# Nanobody variants against a large polyvalent protein-associated domain

The target is a bacterial large polyvalent protein-associated domain-containing protein, and the sequence used here may represent a single domain of it. The site is mostly helical, with acidic, polar and aromatic side chains, and takes in a few loop residues. The binder is a 119-residue nanobody (VHH). All structures and binding outcomes below are computational predictions, and none comes from an assay.

Target sequence: MNGMNKTEGMTVEEVMRRDKRFRYMLLARLQSDCEYYLGFGNRSTGRLWAGDEARQIEWMTRLYDGFPEDEKPRWLTREEIAEYANRMLVDR

Starting nanobody: QVQLQESGGGLVQAGGSLRLSCAASGYTSGIRIMAWYRQAPGKEREFVAAINIAGFTYYADSVKGRFTISRDNAKNTVYLQMNSLKPEDTAVYYCAAQEREITSITEYWGQGTQVTVSS

In the starting model, binder residues from CDR1, CDR3 and the framework gather around target F40 and Y36. CDR2 lies against target S32 and its neighbours, while CDR3 also reaches target E79, E80 and E83. Each variant is built on and compared with the reference, meaning the best design so far. All swaps are in the binder.

## M34F, Y58Q and T103W

This variant is predicted to bind the target far worse than the starting design. In the reference, Y58 in CDR2 hydrogen-bonds to the side chains and backbone of target S32 and D33, and rests against target D33, Y36 and R47. M34 in CDR1 grazes target F40, and T103 in CDR3 has a backbone hydrogen bond with target R87. The variant has no reliable pose, and no single swap can be blamed.

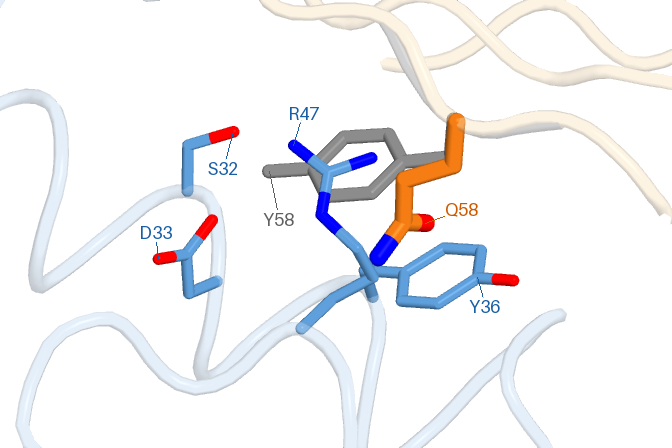
Y58Q overlaid on the reference pose, with the old side chain in gray, the new one in orange and target S32, D33, Y36 and R47 in blue. Each close-up shows one of several predicted models, with close polar atoms joined by dashes; the text goes by what most predictions agree on, which may be fewer bonds.

## F56D

The F56D variant binds the target far worse, according to the prediction. The ring of F56 in CDR2 lies across target M1, A28, R29 and S32. The variant cannot be placed with confidence, but a short, charged aspartate is probably a poor substitute for that broad nonpolar surface.

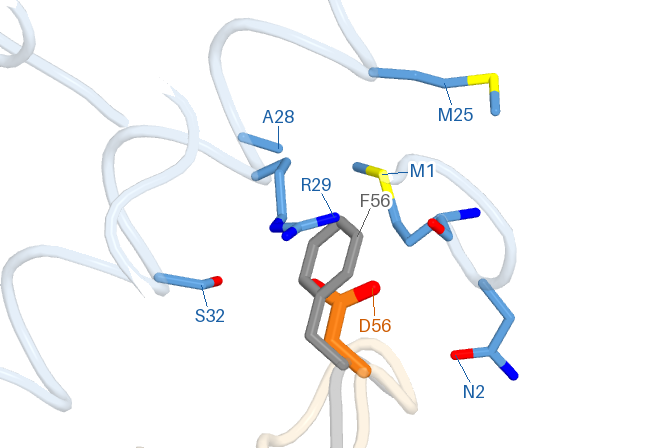
F56D beside target M1, A28, R29 and S32.

## T57S, Y58F and I102V

Following these swaps, the modelled complex shows severely impaired binding. Binder T57 in CDR2 originally has a backbone hydrogen bond with target R47, and I102 in CDR3 sits against target E79, E80 and E83. Y58F keeps the ring but removes its hydrogen-bonding hydroxyl. That is a plausible cause, although the accompanying swaps and an uncertain pose leave it unproven.

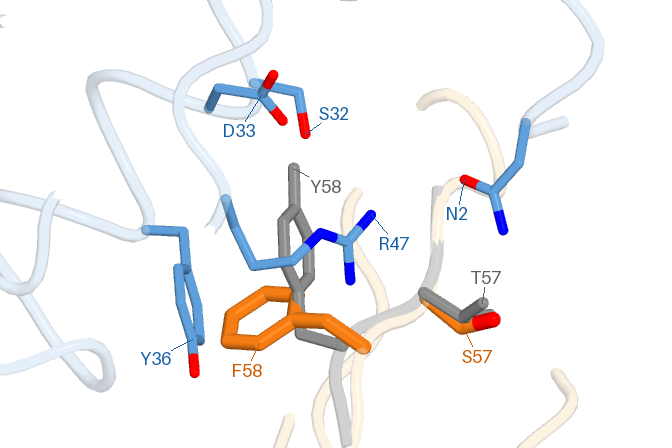
Y58F and T57S overlaid on the reference pose, near target S32, D33, Y36 and R47.

## F56W

Predicted binding with F56W worsens sharply. Tryptophan keeps the position aromatic, yet no dependable pose emerges. Taken with F56D, this suggests that the patch around target A28 and R29 suits the size and shape of phenylalanine as well as its nonpolar character.

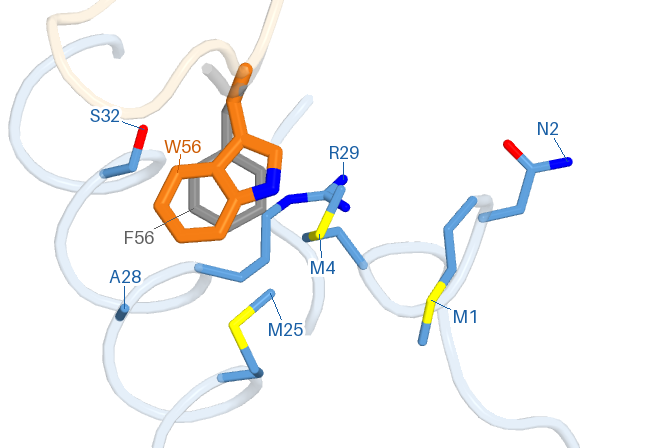
F56W among target M1, M25, A28, R29 and S32.

## Y58L

The Y58L variant is expected to bind the target far worse. Its contacts are uncertain, but a leucine side chain cannot reproduce the tyrosine's hydrogen bonds to target S32 and D33, nor offer a flat ring to target Y36 and R47. Hydrophobicity alone appears insufficient here.

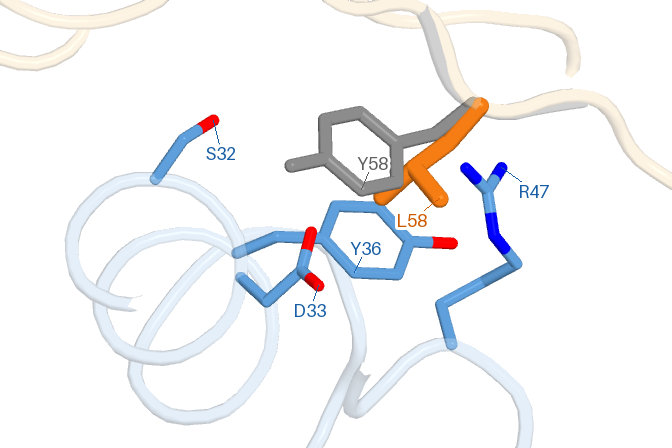
Y58L overlaid on the reference pose, with target S32, D33, Y36 and R47.

## R32K

The R32K variant binds the target worse, as modelled. R32 in CDR1 hydrogen-bonds to target Q31 and lies against target E35, forming a salt bridge with it. Lysine keeps the charge but only brushes target E35 and E80. The branched guanidinium group of arginine probably engages Q31 and E35 together in a way that lysine's amine does not.

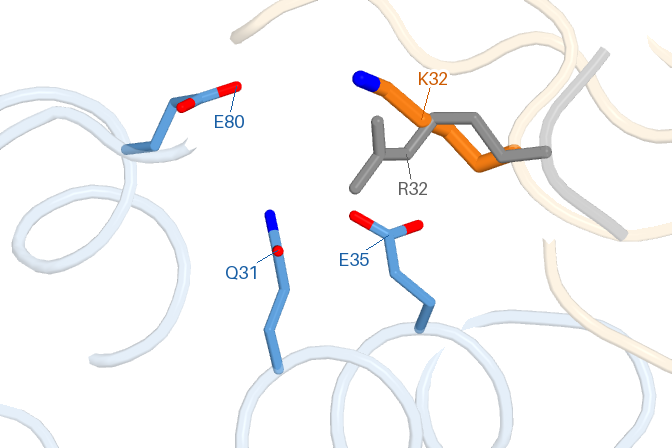
R32K near target Q31, E35 and E80.

## A50Q, Q98I and I102T

With these swaps, the complex shows greatly impaired predicted binding. In the reference, A50 in CDR2 lightly touches target Y36 and F40, Q98 in CDR3 lies against target G39 and F40, and I102 meets the target's glutamate cluster. No trustworthy pose results. Crowding at 50, branching at 98 or lost nonpolar surface at 102 could each contribute.

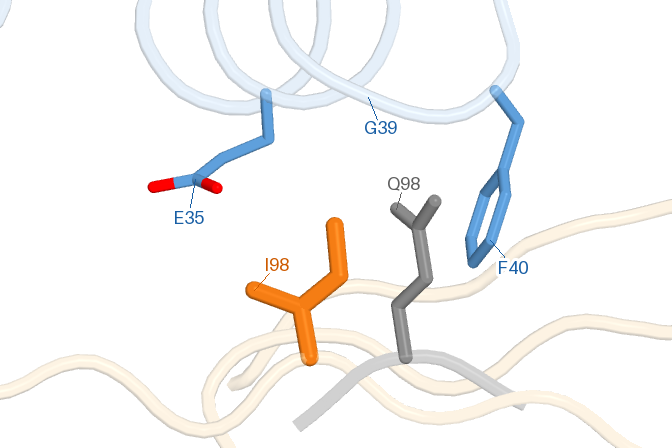
Q98I beside target E35, G39 and F40.

## Y58R

Computed binding with Y58R falls steeply. Arginine could in principle pair with target D33, but it would also bring positive charge toward target R47 and replace a rigid ring with a flexible chain. These explanations are tentative, since the variant's placement is unresolved.

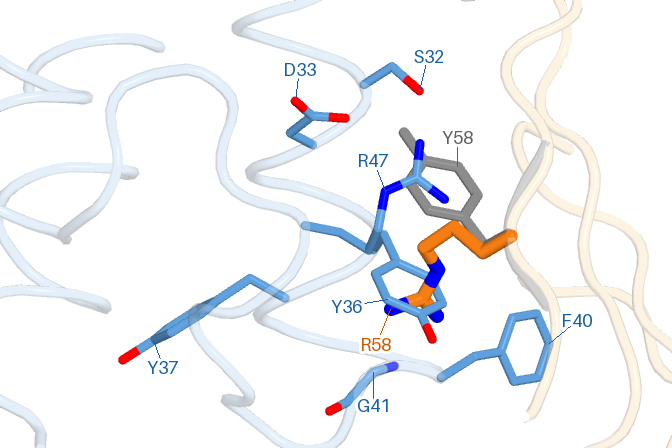
Y58R overlaid on the reference pose, among target S32, D33, Y36, F40 and R47.

## N52D

The N52D variant is predicted to bind the target far worse. N52 in CDR2 touches target S32 and hydrogen-bonds to it, whereas the variant has no reliable pose. Aspartate is nearly the same size, so the likely problem is its negative charge near a helix that carries target D33 and E35.

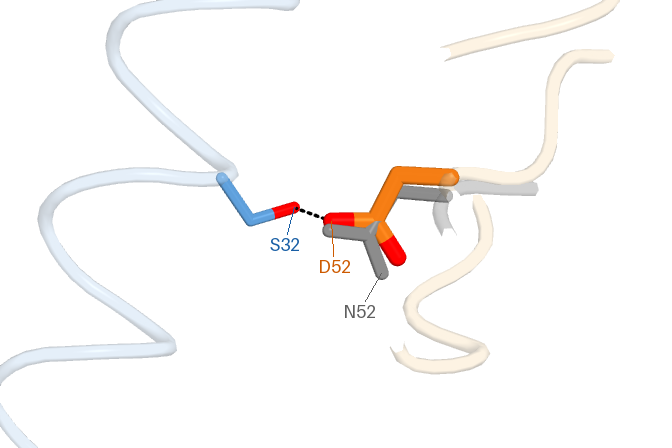
N52D next to target S32.

## T57H

The T57H variant binds the target about equally well in the prediction, and the swap is not kept. Position 57 gives up its backbone hydrogen bond with target R47 and instead meets target N2. Binder F56 also gains contact with N2, while binder I102 loses contact with target E83. The gains and losses may roughly cancel.

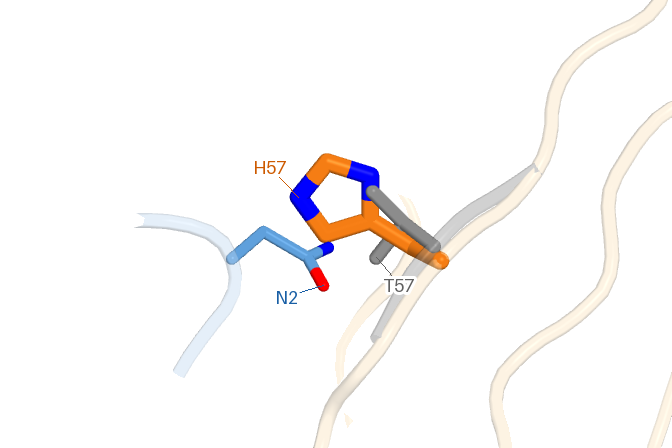
T57H next to target N2.

## Y58P

Following Y58P, the modelled complex shows much weaker binding. Proline removes the aromatic ring and the hydroxyl that serve the pocket around target D33, and it may also distort the CDR2 backbone. Its own contacts cannot be assigned with confidence.

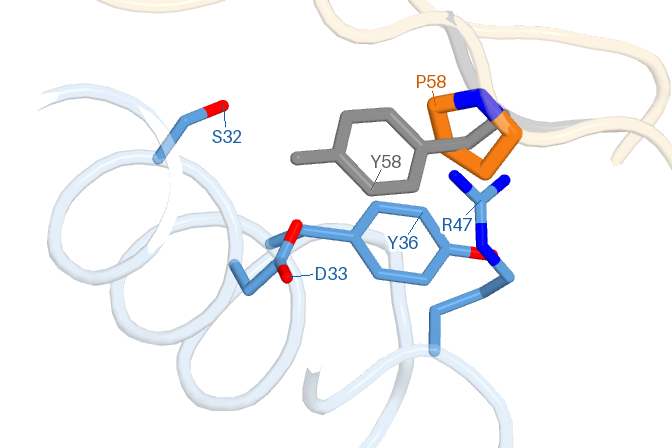
Y58P overlaid on the reference pose, facing target S32, D33, Y36 and R47.

## A96Y

Predicted binding with A96Y worsens greatly. A96, at the base of CDR3, touches target F40, which is also surrounded by binder I33, A35, Y37, F47 and Q98. The variant's pose is uncertain, but a tyrosine probably takes up room that the target's ring needs.

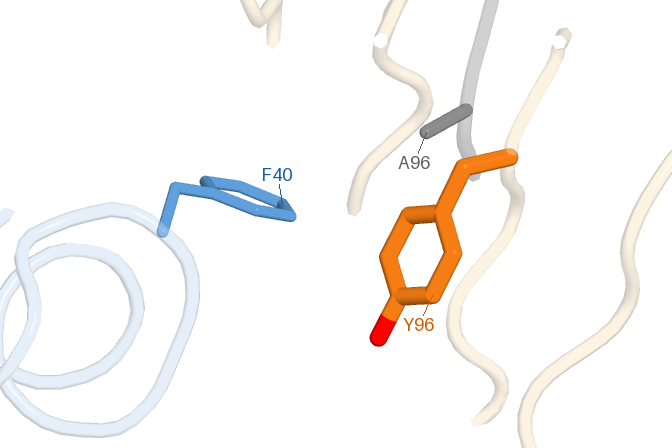
A96Y beside target F40.

## R32H, G55L and T57I

This variant is expected to bind the target far worse. Histidine is shorter than arginine and mostly neutral, so it is unlikely to keep the salt bridge to target E35. In CDR2, leucine adds bulk where G55 skims target M1, and isoleucine replaces the threonine beside target R47. There is no dependable pose, and the effects cannot be separated.

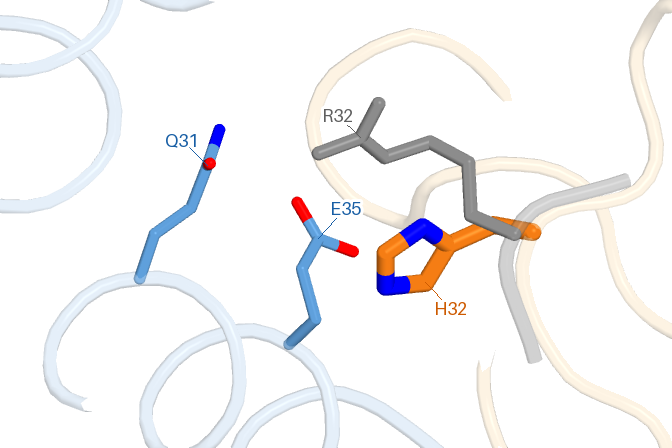
R32H near target Q31 and E35.

## Y58T

The Y58T variant binds the target far worse, as computed. It cannot be placed reliably, but threonine's hydroxyl sits close to the backbone and probably falls short of target S32 and D33. It also has no ring to set against target Y36. The starting design remains the reference.

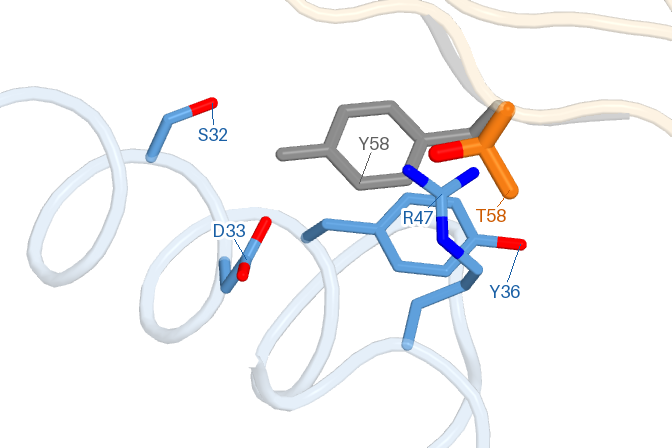
Y58T overlaid on the reference pose, near target S32, D33, Y36 and R47.

## I102L

Following I102L, the modelled complex shows improved binding, and this variant becomes the reference. Leucine rests against target E79, E80 and E83, just as isoleucine does, so the contacts do not explain the gain. Moving the branch point away from the backbone may give a better fit against the nonpolar stems of these glutamates.

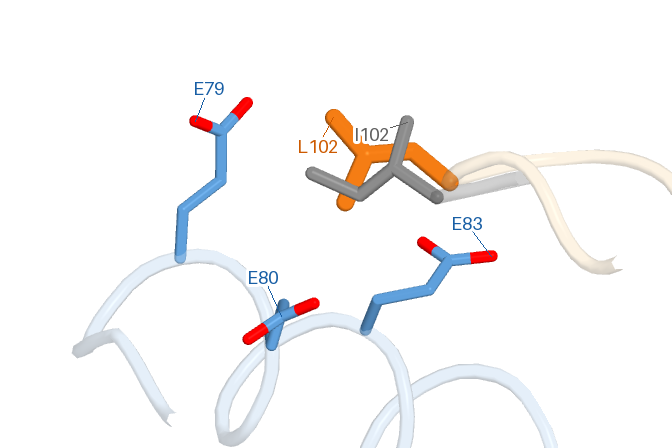
I102L against target E79, E80 and E83.

## N52D in the L102 background

Predicted binding with N52D worsens sharply in this background too. Here N52 touches target S32, and D52 hydrogen-bonds to it. Binder R100 gains a salt bridge with target E35, while binder R32 loses its packing against that residue. The new polar contacts apparently do not offset the cost of bringing a carboxylate toward an acidic surface. The reference keeps N52.

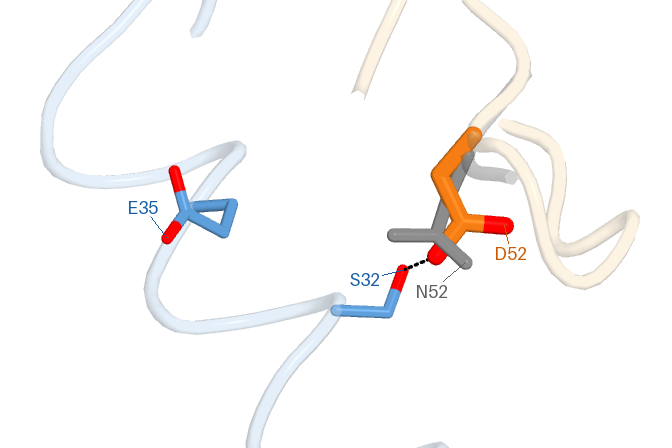
N52D with target S32 and E35.

## R100H, E101R and T103S

This CDR3 variant is predicted to bind the target better, and all three swaps are carried forward. In the L102 reference, binder R100 lies close to target R87, a like charge, whereas H100 settles against target E35. Binder E101 has no steady target contact, and R101 only grazes R87. Position 103 lightly touches target E83 and R87 both before and after. Relief of repulsion at 100 is a reasonable inference, but no variant isolates it.

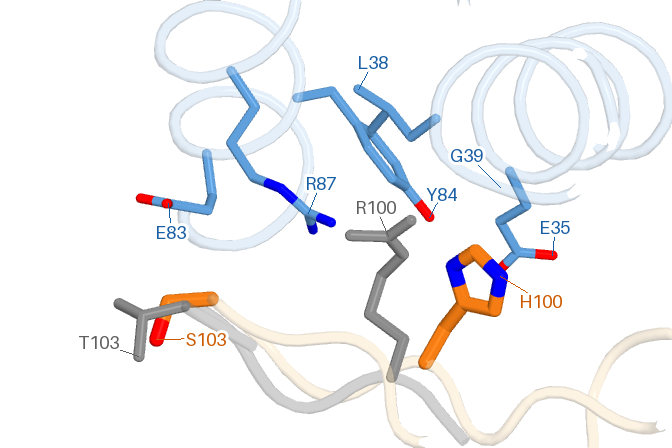
R100H and T103S among target E35, E83, Y84 and R87.

## N52S

The N52S variant binds the target better, according to the prediction, and becomes the reference. Like asparagine, serine touches target S32 and hydrogen-bonds to it, while binder Y58 loses its bond to the S32 side chain. The contacts alone do not account for the improvement. A smaller, neutral polar group may fit more easily, without the charge that aspartate brings.

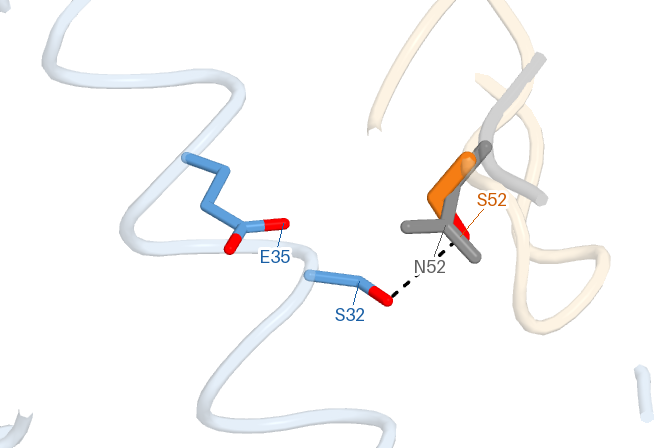
N52S near target S32 and E35.

## The design with N52S, R100H, E101R, I102L and T103S

The best design overall carries these five swaps. It is predicted to bind far better than the starting nanobody, and its interface is modelled with confidence.

Final nanobody: QVQLQESGGGLVQAGGSLRLSCAASGYTSGIRIMAWYRQAPGKEREFVAAISIAGFTYYADSVKGRFTISRDNAKNTVYLQMNSLKPEDTAVYYCAAQEHRLSSITEYWGQGTQVTVSS

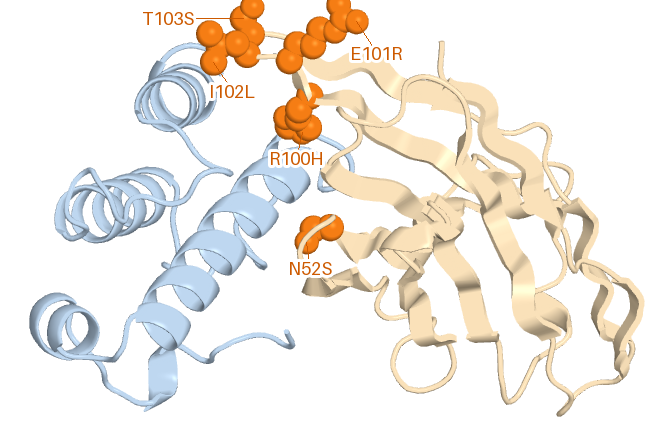
The whole final complex, with the target in pale blue, the binder in pale orange and side chains that differ from the start as orange spheres.

## What the predictions favor at this site

In CDR2, the predictions favor tyrosine at binder position 58, where a ring and a hydroxyl together engage target S32, D33, Y36 and R47. They favor phenylalanine at 56 and a small, neutral hydrogen-bonding residue at 52, with serine ahead of asparagine. Position 57 accepts threonine or histidine. In CDR1, arginine at 32 serves target Q31 and E35 better than lysine does.

Target F40 is enclosed by binder I33, A35, Y37, F47, A96 and Q98. Of these, only position 96 is varied alone, and there the small alanine is strongly preferred to tyrosine. Further along CDR3, the predictions favor leucine at 102 against the target's glutamates, and H100, R101 and S103 as a set. Binder I105 also lies against target L38 and R87 in the final model.

The swaps to avoid, on these predictions, are aspartate at 52 or 56, tryptophan at 56, tyrosine at 96, lysine at 32, and leucine, arginine, proline or threonine at 58.